The target was a HEPN domain-containing protein from a Candidatus Woesearchaeota archaeon.

Target sequence: MKEEVRRWMKQAQEDYETAKFNFDGKKYKSAAFWCQQSAEKAFKALLIKKTNEFPRIHDLTKLAKLNGSPLRILELCAKVNPAYTASRYPDSPKKYTKKECGQIIKYCEEVLKWVKKKLNS

Starting nanobody, numbered sequentially along the chain: QVKLEESGGGLVQAGGSLRLSCAASGSTLSGYSVGWFRQAPGKEREFVADIKWSDGRIYYADSVKGRFTIYRDNYKNTVYLQMNSLKPEDTAVYYCNALSDSSGRFYWGQGTQVTVSS

Co-folded model of the target and the binder:
Amino acid sequence: MKEEVRRWMKQAQEDYETAKFNFDGKKYKSAAFWCQQSAEKAFKALLIKKTNEFPRIHDLTKLAKLNGSPLRILELCAKVNPAYTASRYPDSPKKYTKKECGQIIKYCEEVLKWVKKKLNS
Amino acid sequence: QVKLEESGGGLVQAGGSLRLSCAASGSTLSGYSVGWFRQAPGKEREFVADIKWSDGRIYYADSVKGRFTIYRDNYKNTVYLQMNSLKPEDTAVYYCNALSDSSGRFYWGQGTQVTVSS
């Protein structure tokens, strides 16, 4: 496995741990943001392995499509995707409840498992 | 609420061509990515191609790149999939899809069968 791919995947895992830390601290919008960042970095790691480069975009559904993700994974990405915009703009009306954010963390975990399997195949 | 209606499926010989159409109604397509997924028997539904309506960006699955062309008619709210150099592995039900960028909700057509004989 390329060192660059390993570094990106390591950062993806660290962002996931940051999401869980924020969730435990009841910072649900931030936890959702870090889930989005985690999944984004994981898909970019997979693109680097596949094509030695990646697009500079944050749209998880596009990144998932470029990686040939199955529909289940694309559906999870579509649920996590809005967290990028919602967290970056303080005037965003989106609030995340504990229940919603807990689901986003589970979706992110499932996406990371899928990417890890693809990286090792 | 967007409604999608596919047409243009059928039986075609390997190496042949077919064009699918998807007419959208009930909503503007601004804020959507509109395109195609397919599902072969016993397999998961997979992405084929789409267009982001706001800026016209197009994406293809690797398996169809160079053989399939997606394009749109903004006036008719219609998306087309030109399928060339068809292979038996392209046999599937093809579903038109609209994905809302803001909500993450998927809207699906009923599907149209494409069968490629060897």
């Amino acid at each position: 496995m390329k060192e660059e791919v390993r570094r990106w995947m390591k950062q993806a895992q660290e962002d996931y741990e940051t999401a869980k830390f924020n969730f435990d601290g009841k910072k649900y919008k931030s936890a959702a943001f870090w889930c989005q960042q985690s999944a984004e970095k994981a898909f970019k790691a997979l693109l680097i392995k596949k094509t030695n480069e990646f697009p500079r975009i944050h749209d998880l559904t596009k990144l998932a499509k470029l990686n040939g993700s199955p529909l289940r994974i694309l559906e999870l990405c579509a649920k996590v995707n809005p967290a990028y915009t919602a967290s970056r703009y303080p005037d965003s009306p989106k609030k995340y409840t504990k229940k919603e954010c807990g689901q986003i963390i589970k979706y992110c975990e499932e996406v990371l498992k899928w990417v890890k399997k693809k990286l090792n195949s | 609420q967007v409604k999608l209606e596919e047409s243009g499926g059928g039986l075609v010989q390997a190496g042949g061509s077919l064009r699918l159409s998807c007419a959208a109604s009930g909503s503007t397509l601004s804020g959507y990515s509109v395109g195609w997924f397919r599902q072969a028997p016993g397999k998961e539904r997979e992405f084929v191609a789409d267009i982001k309506w706001s800026d016209g960006r197009i994406y293809y699955a690797d398996s169809v790149k160079g053989r399939f062309t997606i394009y749109r008619d903004n006036y008719k709210n219609t998306v087309y999939l030109q399928m060339n150099s068809l292979k038996p592995e392209d046999t599937a039900v093809y579903y038109c899809n609209a994905l809302s960028d803001s909500s993450g909700r998927f809207y699906w057509g009923q599907g149209t069968q494409v069968t490629v004989s060897s």

All structures and binding outcomes described here were computed, not measured.

## Step 1: K52Y+S102R+G104R

The binder's Lys52, in CDR2, grazed target Asp59 and Lys62, while Ser102 and Gly104, in CDR3, brushed target Pro82 and Ala78, respectively. With K52Y+S102R+G104R, the binder was predicted to grip the target worse. Arg102 lay against target Tyr89 with a backbone hydrogen bond, and Arg104 reached Ala78, Tyr84 and the backbone of Asn81. Tyr52 found no lasting partner. The added contacts did not explain the loss.

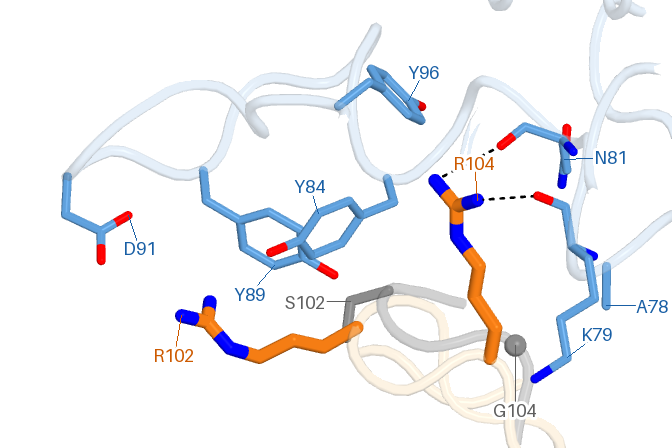
G104R and S102R near target Ala78, Asn81, Tyr84 and Tyr89, with old side chains gray, new ones orange and target residues blue. The close-ups each come from a single predicted structure, whose polar contacts are dashed; some don't hold up in repeat predictions, and the text doesn't count them.

## Step 2: K52S

Here Lys52, at the edge of target Asp59 and Lys62, was replaced alone. K52S yielded a binder expected to grip more firmly than the parent. Ser52 only skimmed Lys62, so the benefit probably came from removing a long, positive side chain from beside a target lysine. This design became the parent.

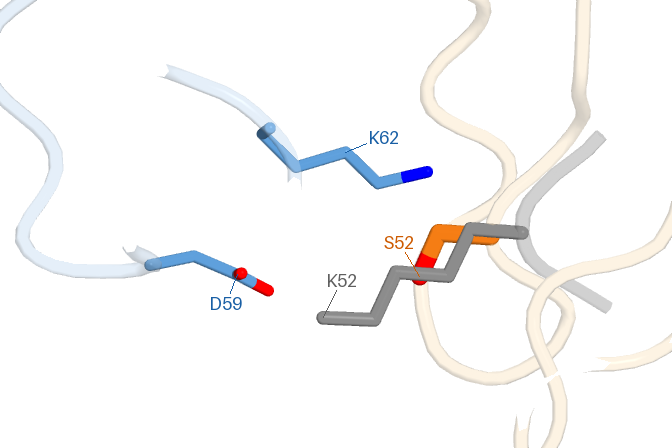
K52S beside target Asp59 and Lys62.

## Step 3: D50G+Y59A

In CDR2, Asp50 formed a salt bridge with target Lys65, and Tyr59 rested against target Lys62 and Leu66. D50G+Y59A pushed predicted binding sharply downward. The variant could not be placed reliably on the target. Losing a charge pair and an aromatic surface together plausibly undermined the hold on this helix.

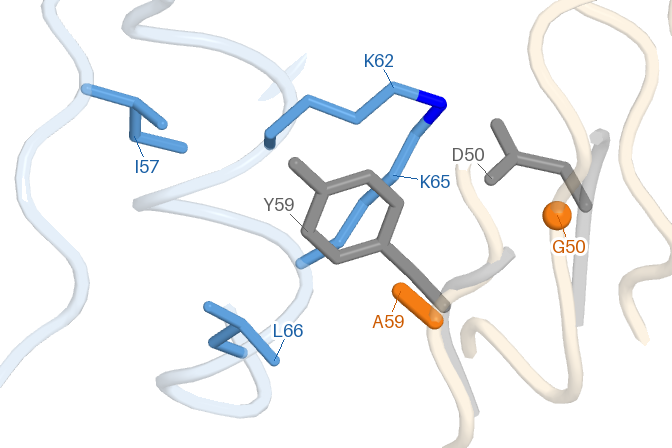
Y59A and D50G, overlaid on the parent's pose, near target Lys62, Lys65 and Leu66.

## Step 4: S33T+F106H

Ser33, in CDR1, had no regular partner, whereas Phe106, in CDR3, covered target Leu74, Glu75 and Ala78. When the binder took on S33T+F106H, its modelled engagement was severely impaired. No dependable binding arrangement emerged. Histidine, smaller and more polar than phenylalanine, may have suited this largely nonpolar patch poorly, although Thr33 could have contributed.

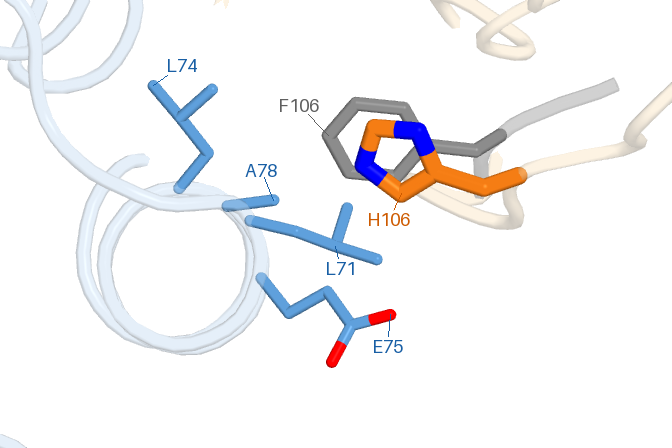
F106H beside target Leu71, Leu74, Glu75 and Ala78.

## Step 5: Y59T+F106Y

Both of the binder's aromatic residues lay on helices, Tyr59 against target Lys62 and Leu66, and Phe106 against Leu74, Glu75 and Ala78. In silico, Y59T+F106Y lowered affinity. Both new residues kept those partners, and Tyr106 added a hydrogen bond to the backbone of Leu74. Threonine's smaller surface, or the cost of stripping water from the Tyr106 hydroxyl, may have outweighed that bond.

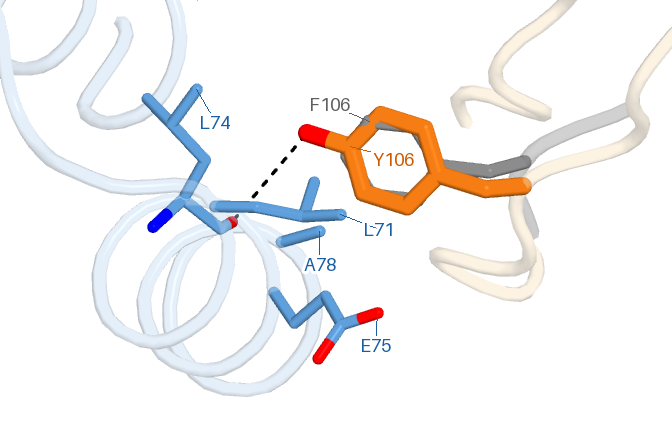
F106Y beside target Leu71, Leu74, Glu75 and Ala78.

## Step 6: S33D

The binder's Ser33 made no sustained contact with the target. Predicted binding with S33D worsened. Asp33 formed a salt bridge with target Lys62, and framework Phe37 gained contact with target Lys65, but the new carboxylate also sat close to target Asp59. In this parent, repulsion between the acids seemingly cost more than the bridge returned.

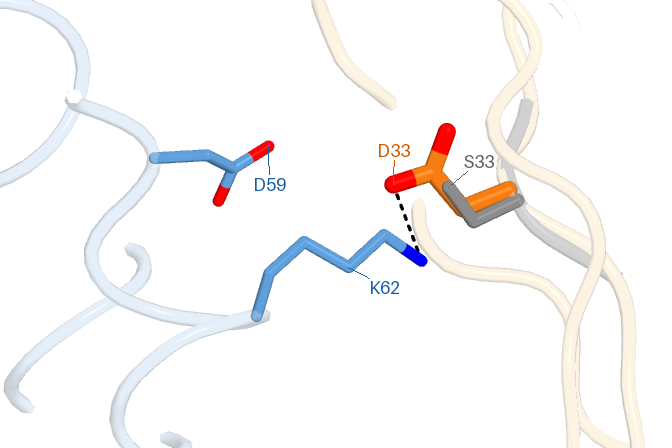
S33D near target Asp59 and Lys62.

## Step 7: Y59P

The ring of the binder's Tyr59 spanned target Lys62 and Leu66. With Y59P, the modelled grip on the target was weaker. Pro59 still met Leu66 but no longer reached Lys62. Proline offers less surface and lacks a backbone NH, so it may have both thinned the contact and disturbed the binder's strand.

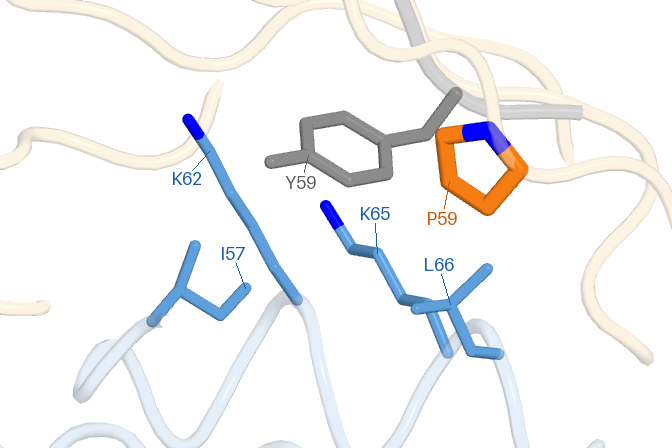
Y59P near target Ile57, Lys62, Lys65 and Leu66.

## Step 8: V34M+R57S+D101Q

Val34 in CDR1 and Asp101 in CDR3 had no settled contacts, and Arg57 in CDR2 just reached target Ile57. V34M+R57S+D101Q yielded a binder predicted to grip about as firmly as the parent. Ser57 hydrogen-bonded to target Lys62, Gln101 brushed Asp59 and Pro82, and Met34 stayed out of contact. The effects were perhaps small or offsetting, and the parent was retained.

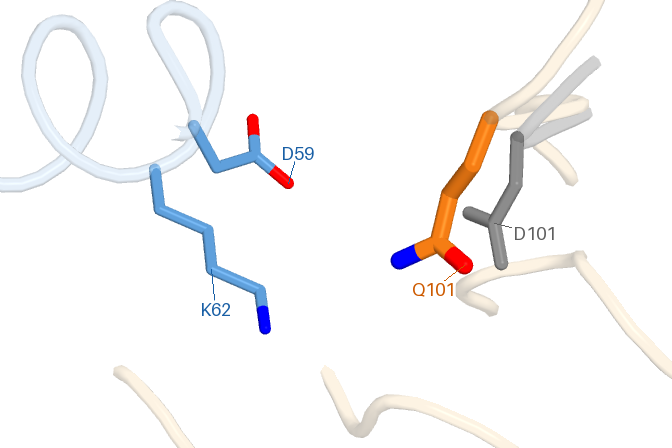
D101Q near target Asp59 and Lys62.

## Step 9: D50Y+L99F

The binder's Asp50 paired with target Lys65, while Leu99, in CDR3, leaned on target Thr61. D50Y+L99F drove computed binding far downward. The position of the binder became uncertain. Tyrosine could not preserve the salt bridge, a likely cause, but this pair could not separate that loss from any effect of Phe99.

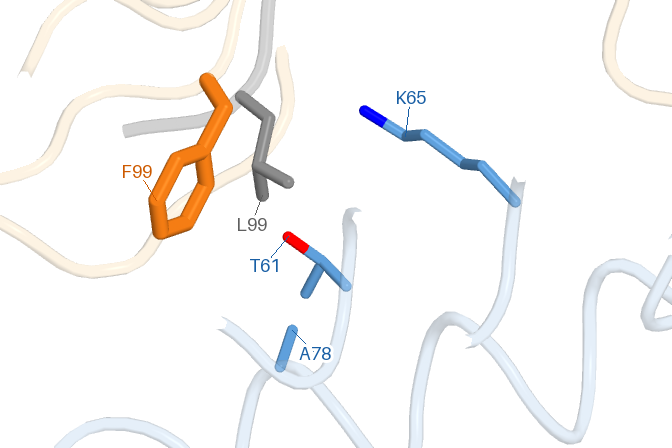
L99F, overlaid on the parent's pose, near target Thr61, Lys65 and Ala78.

## Step 10: D50G+Y59F

This step returned to the binder's Asp50, the partner of target Lys65, and Tyr59, which lay over Lys62 and Leu66. Once the binder took on D50G+Y59F, its predicted engagement was greatly impaired. Again no trustworthy complex was obtained, although position 59 kept an aromatic ring. Every variant lacking Asp50 had fared this way, implicating the acid even though it was never replaced alone.

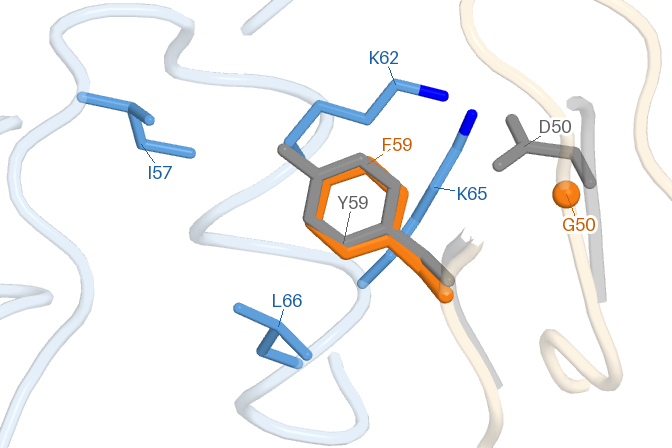
Y59F and D50G, overlaid on the parent's pose, near target Lys62, Lys65 and Leu66.

## Step 11: G31K+S33D+D101Q

None of the binder's Gly31 and Ser33, in CDR1, or Asp101, in CDR3, touched the target consistently. In silico, G31K+S33D+D101Q raised affinity. Gln101 hydrogen-bonded to target Asp59, Thr61 and Asn81. Asp33 again bridged to Lys62 while lying near Asp59, and Lys31 found no steady partner.

S33D alone had been unfavorable, and D101Q had belonged to a neutral set, so context evidently mattered. Exchanging the acid at 101 for an amide, and adding a positive charge at 31, may have made Asp33 tolerable near the target's Asp59. All three replacements passed into the new parent.

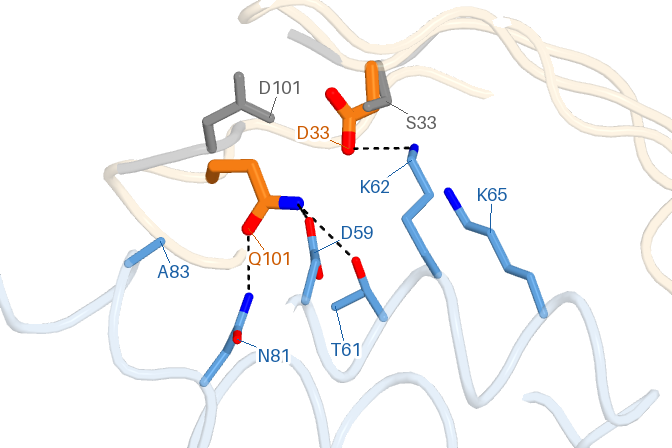
S33D and D101Q near target Asp59, Thr61, Lys62 and Asn81.

## Step 12: S103L

Ser103, in CDR3, made glancing contact with target Lys79. Predicted binding with S103L held about level. Leu103 touched Lys79 just as lightly, although the binder's Gly104 gained a backbone hydrogen bond to that lysine. The leucine apparently found little surface to bury, and it was not kept.

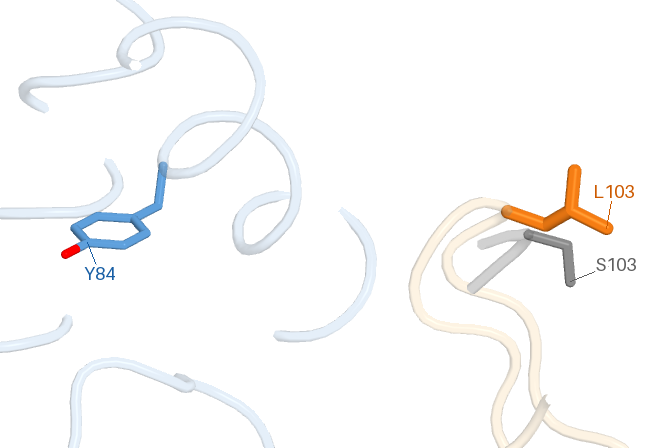
S103L with target Tyr84.

## Step 13: S52K+S103I+F106I

In the parent, Ser52 now hydrogen-bonded to target Lys62, Ser103 skimmed Lys79, and Phe106 covered Leu74, Glu75 and Ala78. With S52K+S103I+F106I, the binder was expected to grip far worse. Lys52 and Ile103 had no lasting contacts, and Ile106 lost Ala78, while framework Glu44 newly met target Pro70. Undoing the favorable replacement of step 2 probably hurt, and the shorter reach of isoleucine at 106 may have added to the loss.

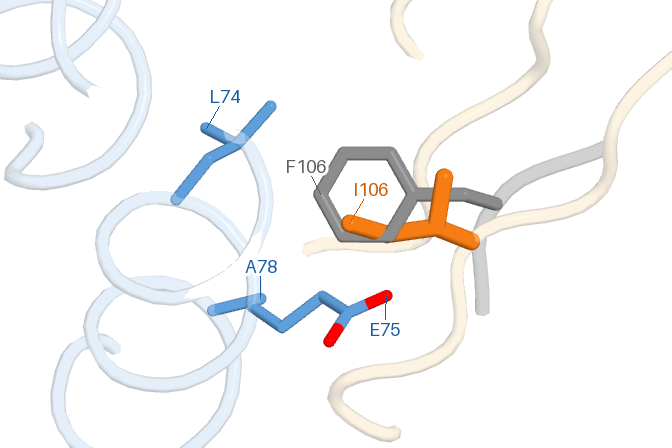
F106I beside target Leu74, Glu75 and Ala78.

## Step 14: V34M+L99F

The binder's Val34 lacked a target partner, and Leu99 rested on target Thr61. V34M+L99F yielded a binder with a firmer predicted grip than the parent. Phe99 kept Thr61 and extended to Ala78, spanning two target helices, while Met34 remained out of contact. The larger ring was the likelier source of the gain, though methionine may have helped indirectly. The result also suggested that D50Y had been the main liability in step 9. Both replacements were carried forward.

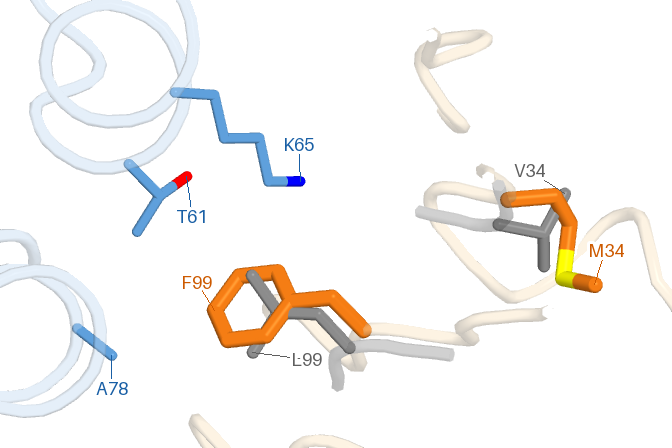
L99F and V34M, with target Thr61, Lys65 and Ala78.

## Step 15: I51R+N97Y+F106L

Ile51, in CDR2, grazed target Lys62, Asn97 at the base of CDR3 had no regular contact, and Phe106 lay across Leu74, Glu75 and Ala78. I51R+N97Y+F106L sent predicted binding steeply downward. The binder docked differently, with Tyr97 and Leu106 against target Phe21 and Arg51 unengaged. Losing the ring at 106, or adding charge and bulk at the other positions, may have destabilized the original arrangement.

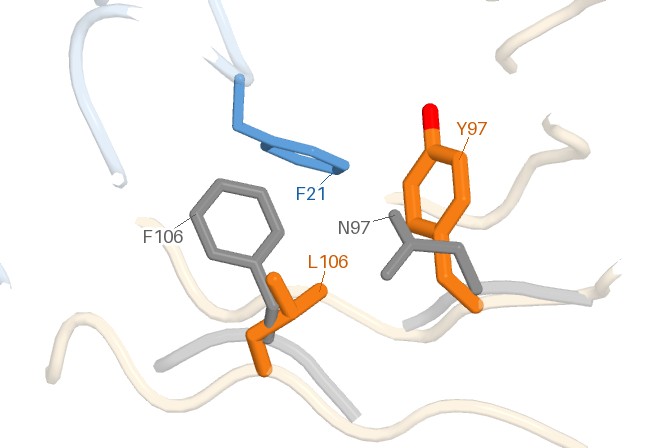
F106L and N97Y near target Phe21, with the parent overlaid on the new pose.

## Step 16: S52Y

The hydroxyl-bearing Ser52 of the binder hydrogen-bonded to target Lys62. When the binder took on S52Y, its computed engagement was badly impaired. Tyr52 lay against Lys62 and hydrogen-bonded to target Asp59, but the binder's Phe37 lost Leu71, and Asp50 lost its close packing with Lys62. The bulky ring probably shifted the binder, gaining local contacts at the expense of the wider fit.

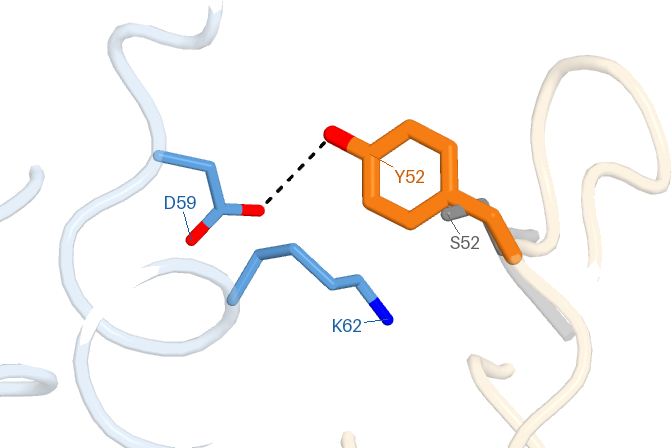
S52Y beside target Asp59 and Lys62.

## Step 17: D33Y+I51E+Q101H

The binder's Asp33 bridged to target Lys62 close to Asp59, Ile51 brushed Lys62, and Gln101 hydrogen-bonded to Asp59. In silico, D33Y+I51E+Q101H lowered affinity greatly. No credible placement remained. The set probably dismantled the polar network around those target residues, and glutamate at the usually inward-facing position 51 may also have strained the binder's fold.

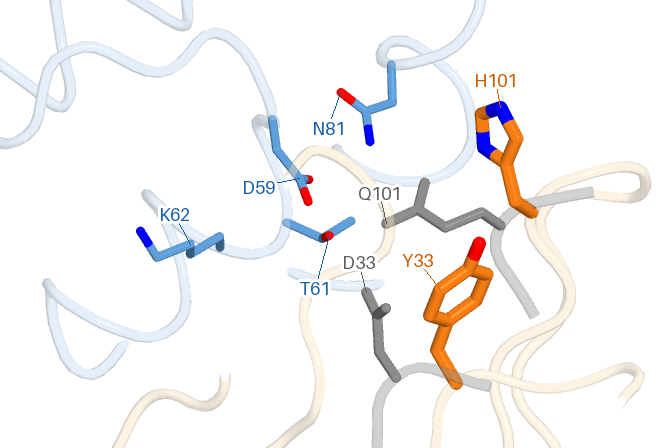
Q101H and D33Y near target Asp59, Thr61, Lys62 and Asn81.

## What the target favored

The best design came from step 14 and carried G31K+S33D+V34M+K52S+L99F+D101Q. It was predicted to bind far better than the starting nanobody, with a confidently modelled interface.

Final sequence: QVKLEESGGGLVQAGGSLRLSCAASGSTLSKYDMGWFRQAPGKEREFVADISWSDGRIYYADSVKGRFTIYRDNYKNTVYLQMNSLKPEDTAVYYCNAFSQSSGRFYWGQGTQVTVSS

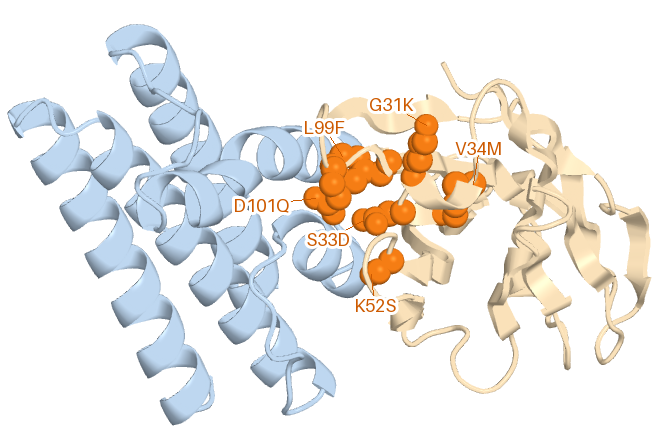
The final complex, with the target pale blue, the binder pale orange and side chains that differ from the start as orange spheres.

On the polar side of the site, the predictions favored an acid at binder position 50, which in the final design formed salt bridges with target Lys62 and Lys65. Position 52 did best with a small serine, able to hydrogen-bond to Lys62. Gln101 offered a neutral partner for target Asp59, and Asp33 was favored only in the company of Lys31 and Gln101.

Elsewhere the predictions favored aromatic surfaces: Tyr59 over target Ile57, Lys62 and Leu66; Phe99, introduced with Met34, across Thr61 and Ala78; and Phe106 over Leu74, Glu75 and Ala78. Every variant that replaced Phe106 fared worse, although each carried other replacements too. The framework also contributed, with Phe37, Arg45 and Trp108 around target Leu71, and Phe37 and Phe47 against Lys65, but these positions were never varied.

The predictions argued against removing Asp50, placing lysine or tyrosine at 52, giving up the ring at 59, or bringing an uncompensated acid close to target Asp59. A new hydrogen bond or salt bridge was not enough on its own, since several variants gained one and still lost predicted affinity.